Antibody mutations against an Aspergillus saposin B-type protein

The target is a saposin B-type domain-containing protein from Aspergillus, possibly a single domain of it: MAFCADCLAYVRDVDAMFRENGRAWANHQFFRYALDKSCRGQLLIRGHCPQYRRRFREQPGRYMTQLDRPYEACRAIAACK

The starting antibody Fv has a heavy chain (HC) and a light chain (LC), each numbered sequentially: VH: QVQLQQSDAELVKPGASVKISCKASGYTFTKFWMHWAKQKPEQGLEWIGYINPENGNTKYNEKFKGKATLTADKSSSTAYMQLNSLTSEDSAVYFCKRGQFGHWGQGTTLTVSS VL: DIQMTQSPASLSVSVGETVTITCRASENIGGFLAWYQQKQGKSPQLLVYAASILMDGVPSRFSGSGSGTQYSLKINSLQSEDFGSYYCQHDDTYPYTFGGGTRLEIK

Co-folded model of the target and the binder:
Amino acid sequence: MAFCADCLAYVRDVDAMFRENGRAWANHQFFRYALDKSCRGQLLIRGHCPQYRRRFREQPGRYMTQLDRPYEACRAIAACK
Amino acid sequence: QVQLQQSDAELVKPGASVKISCKASGYTFTKFWMHWAKQKPEQGLEWIGYINPENGNTKYNEKFKGKATLTADKSSSTAYMQLNSLTSEDSAVYFCKRGQFGHWGQGTTLTVSS
Amino acid sequence: DIQMTQSPASLSVSVGETVTITCRASENIGGFLAWYQQKQGKSPQLLVYAASILMDGVPSRFSGSGSGTQYSLKINSLQSEDFGSYYCQHDDTYPYTFGGGTRLEIK
């Protein structure tokens, strides 16, 4: 339960960084940067961050397209049911 | 061909207000935040704040609360920064920039002179 | 607010030399640091973000490094087009403050 909720908050924070900088930055390096920064800025998910970050890094092209749908993204990495 | 075209240099008297514009083209204006920065010749750069043009949400550096007001007009794809109660300390070049790491406007020089 | 202390403030060097510019943050910024280059009369241009990731098109003679509170920008084999001002900026927590700048002049 906390693992899913923390994942949703994580994905929303990652999405915000893409919205700030837009599609011009939709590349794997910026995605990795956003994944890392969201782990530093999210106190509630700090303990779970290595797991979310590792799983999302496995298929960057897929997960970058799901950032506006946090529940779908978190289901895809099995953080949510 | 992302472009941020800022308004022309301004020469104003102390106590006045000024509104600097930043017209965006070559991208969807509402999909990116707009940041603003101040540069003085001897003191370097300061981050002023941002606006999200989609919903009007803003964030300000505390140093600029009350000095700067950020707005955006979706219909003209233009972001604005109003500076109030001008003093010589406000004399600087002001930049808009698309997002934290995106394109910068060309800068607008503001000179406050009595 | 996180304060960024950048050094040196200015530097005169010859083409071909190696230059190192440093920034110290007043607290741990977790590698969330960018470097900008600004040519006279122009807008700043991003060189590096996340301490060490070079922007596309930036020559490989530029490199960024550091962690925690200590960060550096290194320019190997300086070229004449490298002169100008350099600024660090953290993007850890708002406000995103800049270092005081380094003016790089060719001797």

Every structure and every change in binding here is a computed prediction, not a measurement.

Round 1. Does LC D91G make this antibody a weaker binder of the target? Yes, it is predicted to be far weaker, and the starting design remains the incumbent. In CDR-L3, LC D91 forms a salt bridge and a backbone hydrogen bond with target K37, and also hydrogen-bonds to target Y33. The variant has no reliable pose, probably because glycine removes the carboxylate that anchors this part of the helix.

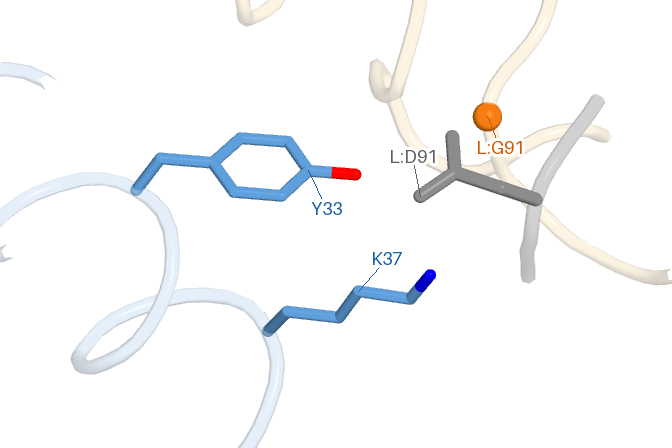
LC D91G beside target Y33 and K37, with the old side chain gray, the new one orange and target residues blue. The close-ups each come from a single predicted structure, whose polar contacts are dashed; the text goes by what most predictions agree on, which may be fewer bonds.

Round 2. How does LC G30A change affinity? It is predicted to leave it about unchanged, so the incumbent stays. The CDR-L1 glycine only grazes R40, in a target loop, whereas alanine packs against it. One added methyl group there seems to be worth little.

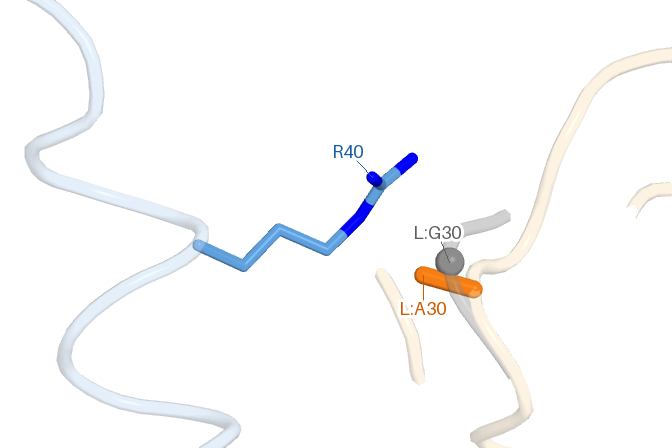
LC G30A beside target R40.

Round 3. Is the variant with HC N52D and HC Q100N worth synthesizing for tighter binding? Yes, it is predicted to bind better, and it becomes the incumbent. In CDR-H2, HC N52 has no lasting contact, but aspartate forms a salt bridge with target R19, while HC E54 loses its own. In CDR-H3, HC N100 makes backbone hydrogen bonds with target E20 and N21, which glutamine only brushes. HC W33 also gains packing on target A16. Either mutation could supply the benefit.

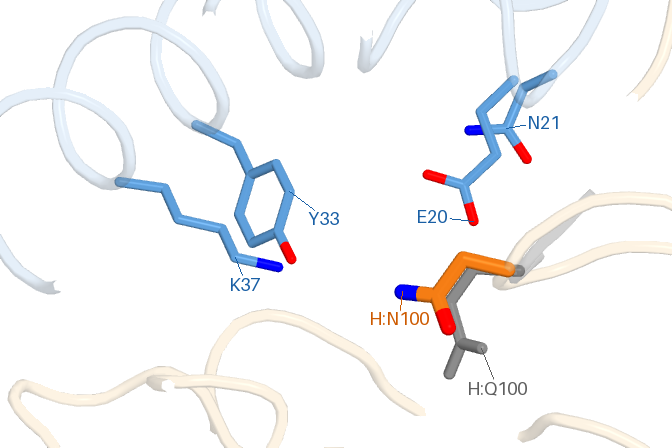
HC Q100N with target E20, N21, Y33 and K37.

Round 4. Does the variant with HC G99S and LC D92R lose affinity? Yes, the predicted loss is large, and both are dropped. LC D92 in CDR-L3 packs against target R40 and forms a salt bridge with it, so arginine would replace attraction with repulsion. HC G99 in CDR-H3 skims target E20 and N21, and serine might crowd that spot. No dependable pose emerges to separate these explanations.

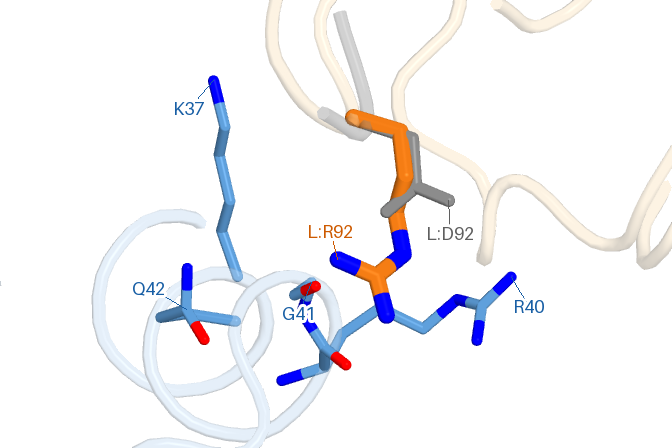
LC D92R laid onto the earlier design's pose, with target K37, R40, G41 and Q42.

Round 5. Do HC W33R, LC N28K and LC I29L damage the interface? Yes, binding is expected to suffer, and the incumbent stands. HC W33 in CDR-H1 packs on target A16 and E20, with a main-chain hydrogen bond to the latter. In CDR-L1, LC N28 makes a backbone hydrogen bond with target R40, which LC I29 grazes. The variant's pose is uncertain. Losing the broad indole ring or putting lysine near an arginine could each be costly.

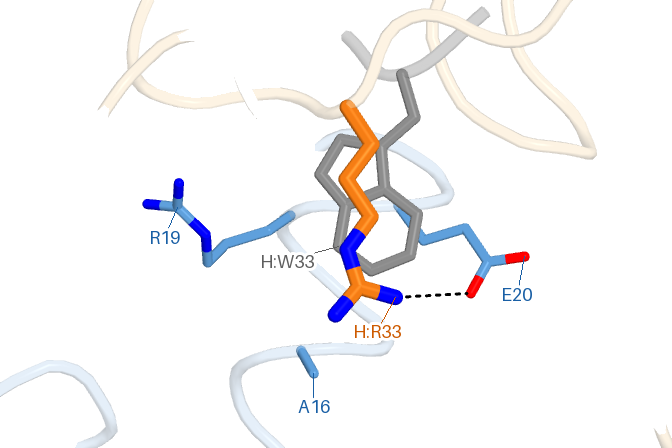
HC W33R with target A16, R19 and E20.

Round 6. What happens to binding with HC D52K, HC G99S and LC G30I? Predicted binding deteriorates sharply, and none is kept. Lysine puts a positive charge where HC D52 pairs with target R19. The other mutations enlarge glycines lying close to target E20 and N21 (HC G99) and target R40 (LC G30). Without a trustworthy pose, charge repulsion is only a suspect, especially as HC G99S also appears in the round 4 loss.

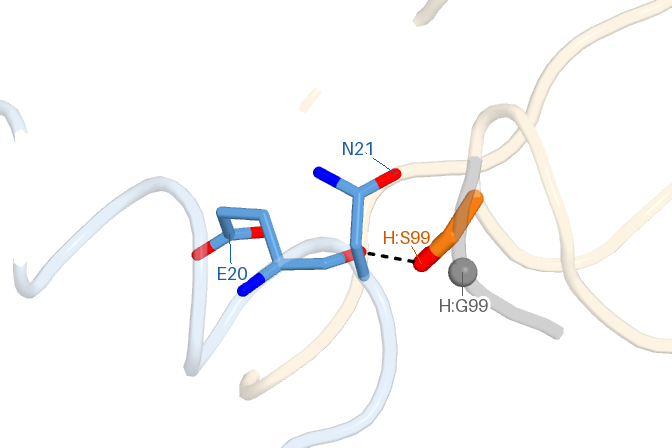
HC G99S beside target E20 and N21.

Round 7. Does LC I29W make for a weaker binder? Yes, it is predicted to be weaker, so isoleucine stays. LC I29 hardly touches target R40, and tryptophan finds no stable contact. Meanwhile, LC N28 loses its hydrogen bond to target R40, LC D92 its packing there, and LC Y96 its hydrogen bond to target K37. The bulky ring probably disturbs CDR-L1 and the neighboring loop.

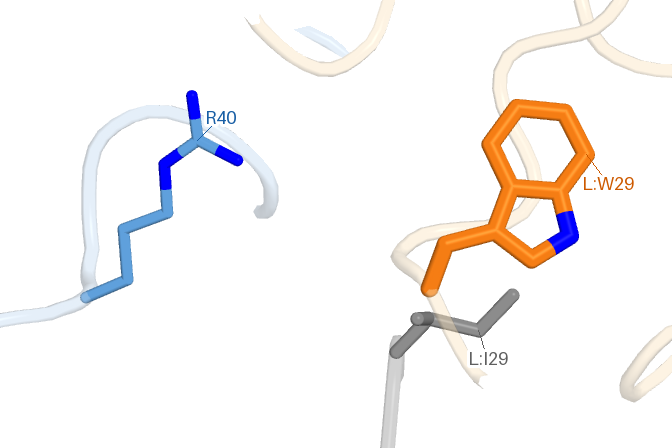
LC I29W near target R40.

Round 8. How do HC D52S and HC N100D change affinity? They are expected to lower it greatly, leaving the incumbent in place. Serine cannot keep the salt bridge from HC D52 to target R19. Aspartate brings a negative charge to where HC N100 makes backbone hydrogen bonds with target N21 and the acidic E20. Both changes look electrostatically unfavorable, though the variant yields no reliable pose to check.

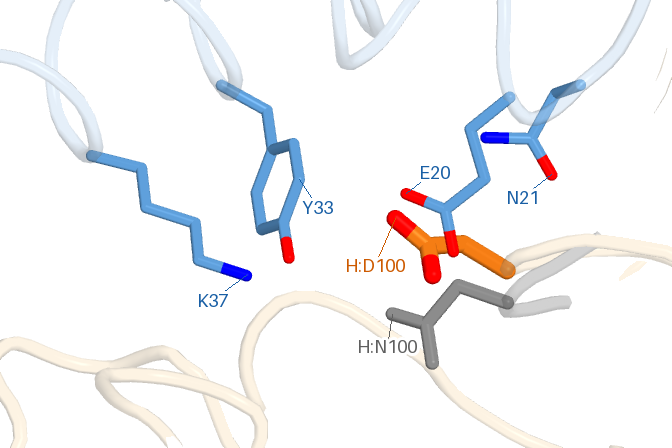
HC N100D laid onto the earlier design's pose, with target E20, N21, Y33 and K37.

Round 9. Is the variant with HC F32P and HC H35D worth making? No, it is predicted to bind worse, and it is set aside. In CDR-H1, HC F32 packs on target N21 and G22, while proline reaches only the glycine. HC H35 hydrogen-bonds to target E20, but aspartate puts a like charge beside it, a plausible cost. HC N100 also loses its bond to target E20, although HC F101 gains packing on target N21.

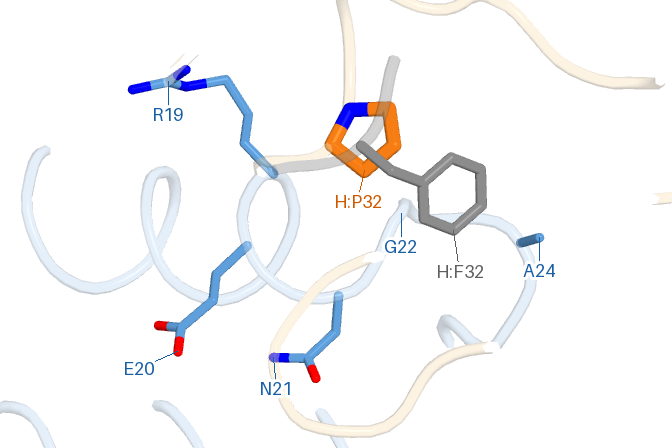
HC F32P with target R19, E20, N21, G22 and A24.

Round 10. Does the variant with HC F32H, HC E54W and LC G30T lose affinity? No, it is predicted to gain affinity, and it becomes the incumbent. Histidine keeps the packing on target G22 but gives up N21. HC position 54 has no steady contact before or after, and LC T30 still only brushes target R40. Nearby hydrogen bonds rearrange: HC W33 switches from target E20 to the R19 backbone, and HC H35 and N100 now bond to the target E20 backbone. These contacts do not clearly explain the gain.

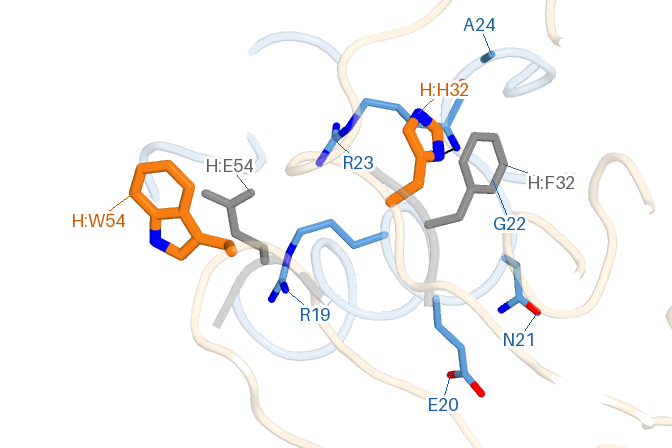
HC F32H and E54W with target R19 through A24.

Round 11. Do LC F32N, Y49M and Y94N damage the interface? Yes, modeled binding suffers badly, and all are discarded. LC F32 in CDR-L1 packs on target Y33, K37 and R40, framework residue LC Y49 on target F30 and Y33, and LC Y94 in CDR-L3 hydrogen-bonds to target E20. The variant cannot be placed with confidence. Removing these aromatic rings together probably strips away too much complementary surface.

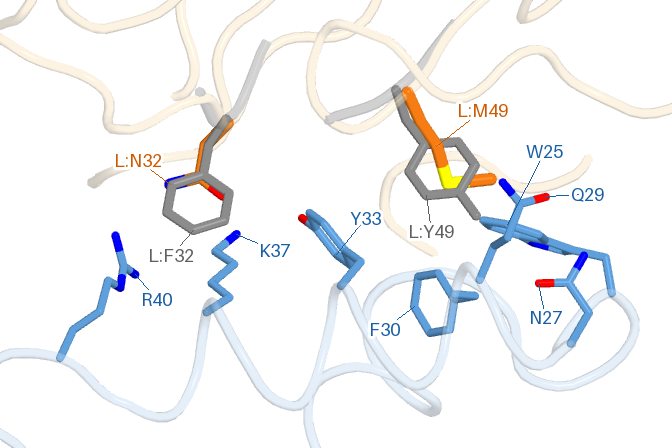
LC F32N and Y49M laid onto the earlier design's pose, with target W25, N27, Q29, F30, Y33, K37 and R40.

Round 12. What happens to binding with HC D52E and LC Y96W? It is expected to deteriorate greatly, so the incumbent holds. Glutamate keeps the charge that pairs HC D52 with target R19, but is longer. Tryptophan is bulkier than LC Y96 and lacks its hydroxyl; that CDR-L3 tyrosine packs on target E20 and hydrogen-bonds to target E20 and K37. The new pose is unresolved, but either site may need precise geometry.

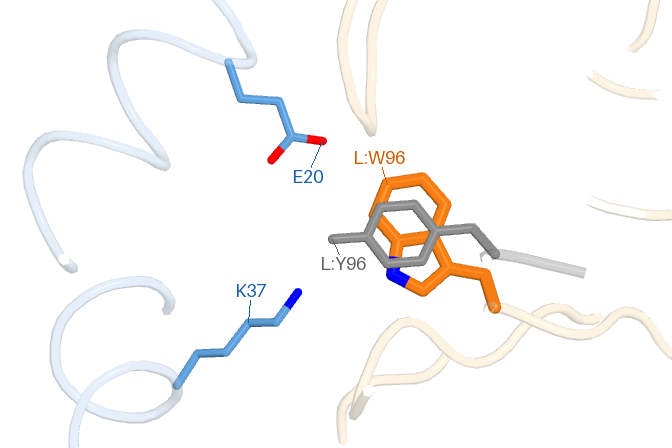
LC Y96W with target E20 and K37.

Round 13. Do HC D52G, HC F101I and LC A50Y make a weaker binder? Yes, a much weaker one by prediction, and none carries forward. Glycine loses the salt bridge to target R19, and HC W33 loses hold of that residue too. In CDR-H3, HC F101 packs on target N21, F30 and Y33, whereas isoleucine meets target W25 and Y33. In CDR-L2, tyrosine keeps alanine's packing on target Y33 and adds packing and a hydrogen bond with target D36. The heavy-chain losses seem to outweigh those additions.

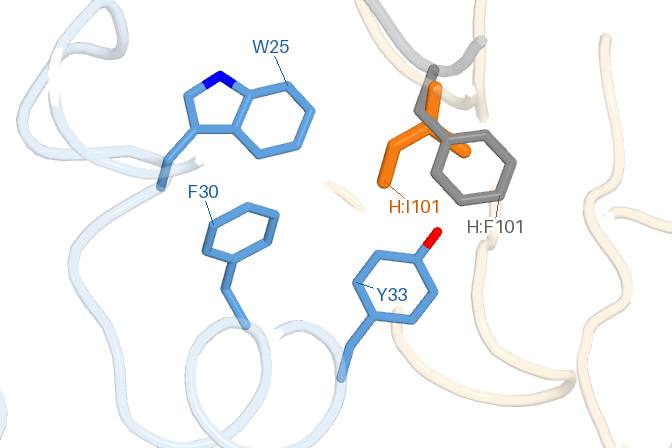
HC F101I with target W25, F30 and Y33, the old binder laid onto the new pose.

Round 14. How do LC Y49W, I53T and Y96N change affinity? They lower the computed affinity, and the incumbent stays. Tryptophan extends the packing of LC Y49 from target F30 and Y33 to W25 and Q29 as well. However, threonine in CDR-L2 barely reaches target Q29, where isoleucine packs, and asparagine loses the hydrogen bonds of LC Y96 to target E20 and K37. Wider aromatic contact apparently fails to compensate.

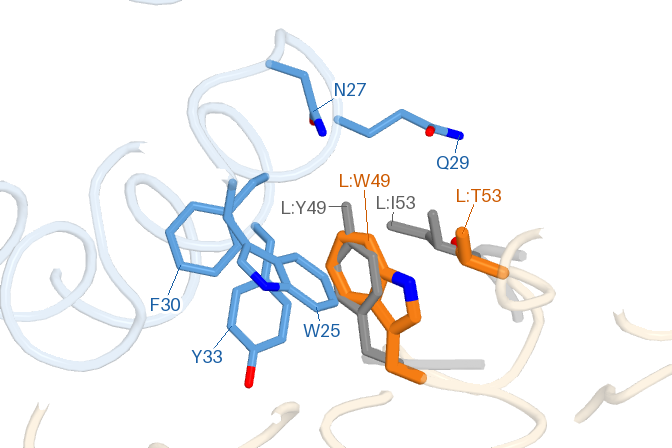
LC Y49W and I53T with target W25, N27, Q29, F30 and Y33.

Round 15. Is LC F32Y worth synthesizing? Yes, it is predicted to bind more tightly, and it becomes the incumbent. Tyrosine preserves the ring's packing on target Y33, K37 and R40 and adds a hydrogen bond to the target K37 backbone, probably through its hydroxyl. That likely helps, though the heavy chain also shifts: HC H32 gains packing and a hydrogen bond at target N21, and HC W33 moves its backbone bond from target R19 back to E20.

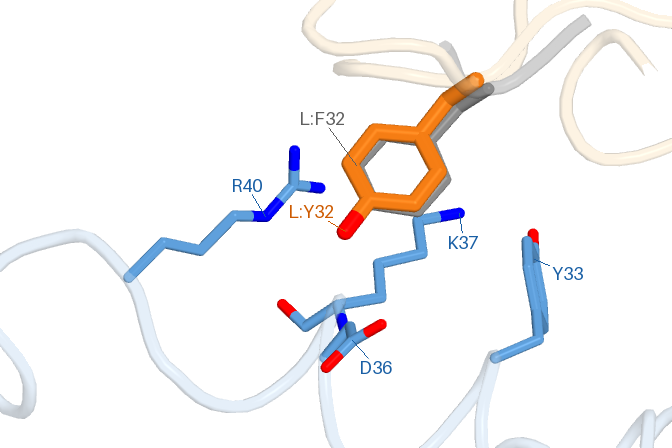
LC F32Y with target Y33, D36, K37 and R40.

Round 16. Does the variant with HC W54D and HC N100L lose affinity? No, it is expected to gain affinity, and it takes over as the incumbent. Neither residue at HC position 54 holds a steady contact. Leucine keeps asparagine's backbone hydrogen bond with target N21 and adds packing on target E20. That packing may help, but so might an acid in the loop near target R19, and the mutations are not tested separately.

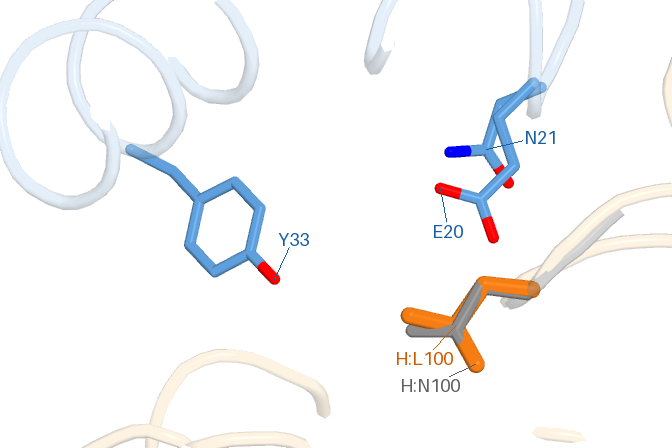
HC N100L with target E20, N21 and Y33.

The best design overall carries HC F32H, N52D, E54D and Q100L with LC G30T and F32Y. It has a confidently modeled interface and is predicted to bind far better than the start: VH: QVQLQQSDAELVKPGASVKISCKASGYTFTKHWMHWAKQKPEQGLEWIGYIDPDNGNTKYNEKFKGKATLTADKSSSTAYMQLNSLTSEDSAVYFCKRGLFGHWGQGTTLTVSS VL: DIQMTQSPASLSVSVGETVTITCRASENITGYLAWYQQKQGKSPQLLVYAASILMDGVPSRFSGSGSGTQYSLKINSLQSEDFGSYYCQHDDTYPYTFGGGTRLEIK

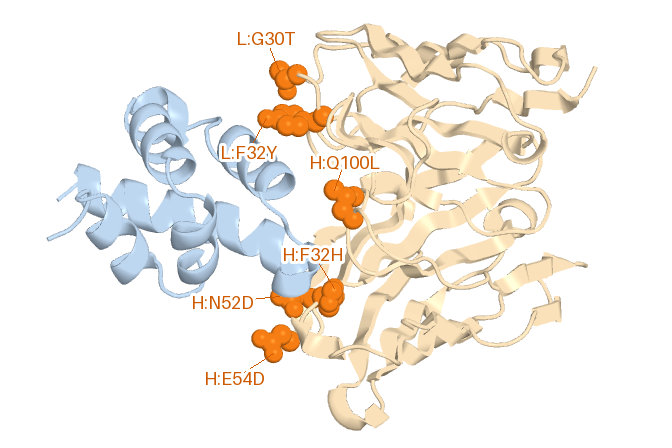
The final complex, with the target pale blue, the binder pale orange and side chains that differ from the start as orange spheres.

What does this target want from a binder? The predictions favor acids facing its basic residues: LC D91 for target K37, LC D92 for target R40 and HC D52 for target R19. Only LC D91 is tested alone, but every variant replacing one of these aspartates fares far worse.

They also favor aromatic packing, with HC F101 and LC Y49 over target W25, F30 and Y33, and HC W33 over target A16 and E20. At LC position 32, tyrosine beats phenylalanine, apparently by adding a hydrogen bond. Around target E20 and N21, the favored design uses hydrogen-bonding histidines at HC 32 and 35 and uncharged leucine at HC 100.

The predictions argue against new acids beside target E20, positive charges facing target R19 or R40, and tryptophan at LC 29. HC G99 and LC Y96 also look safer left alone, although the evidence comes only from combined mutations and LC Y96 is not among the final design's main contacts.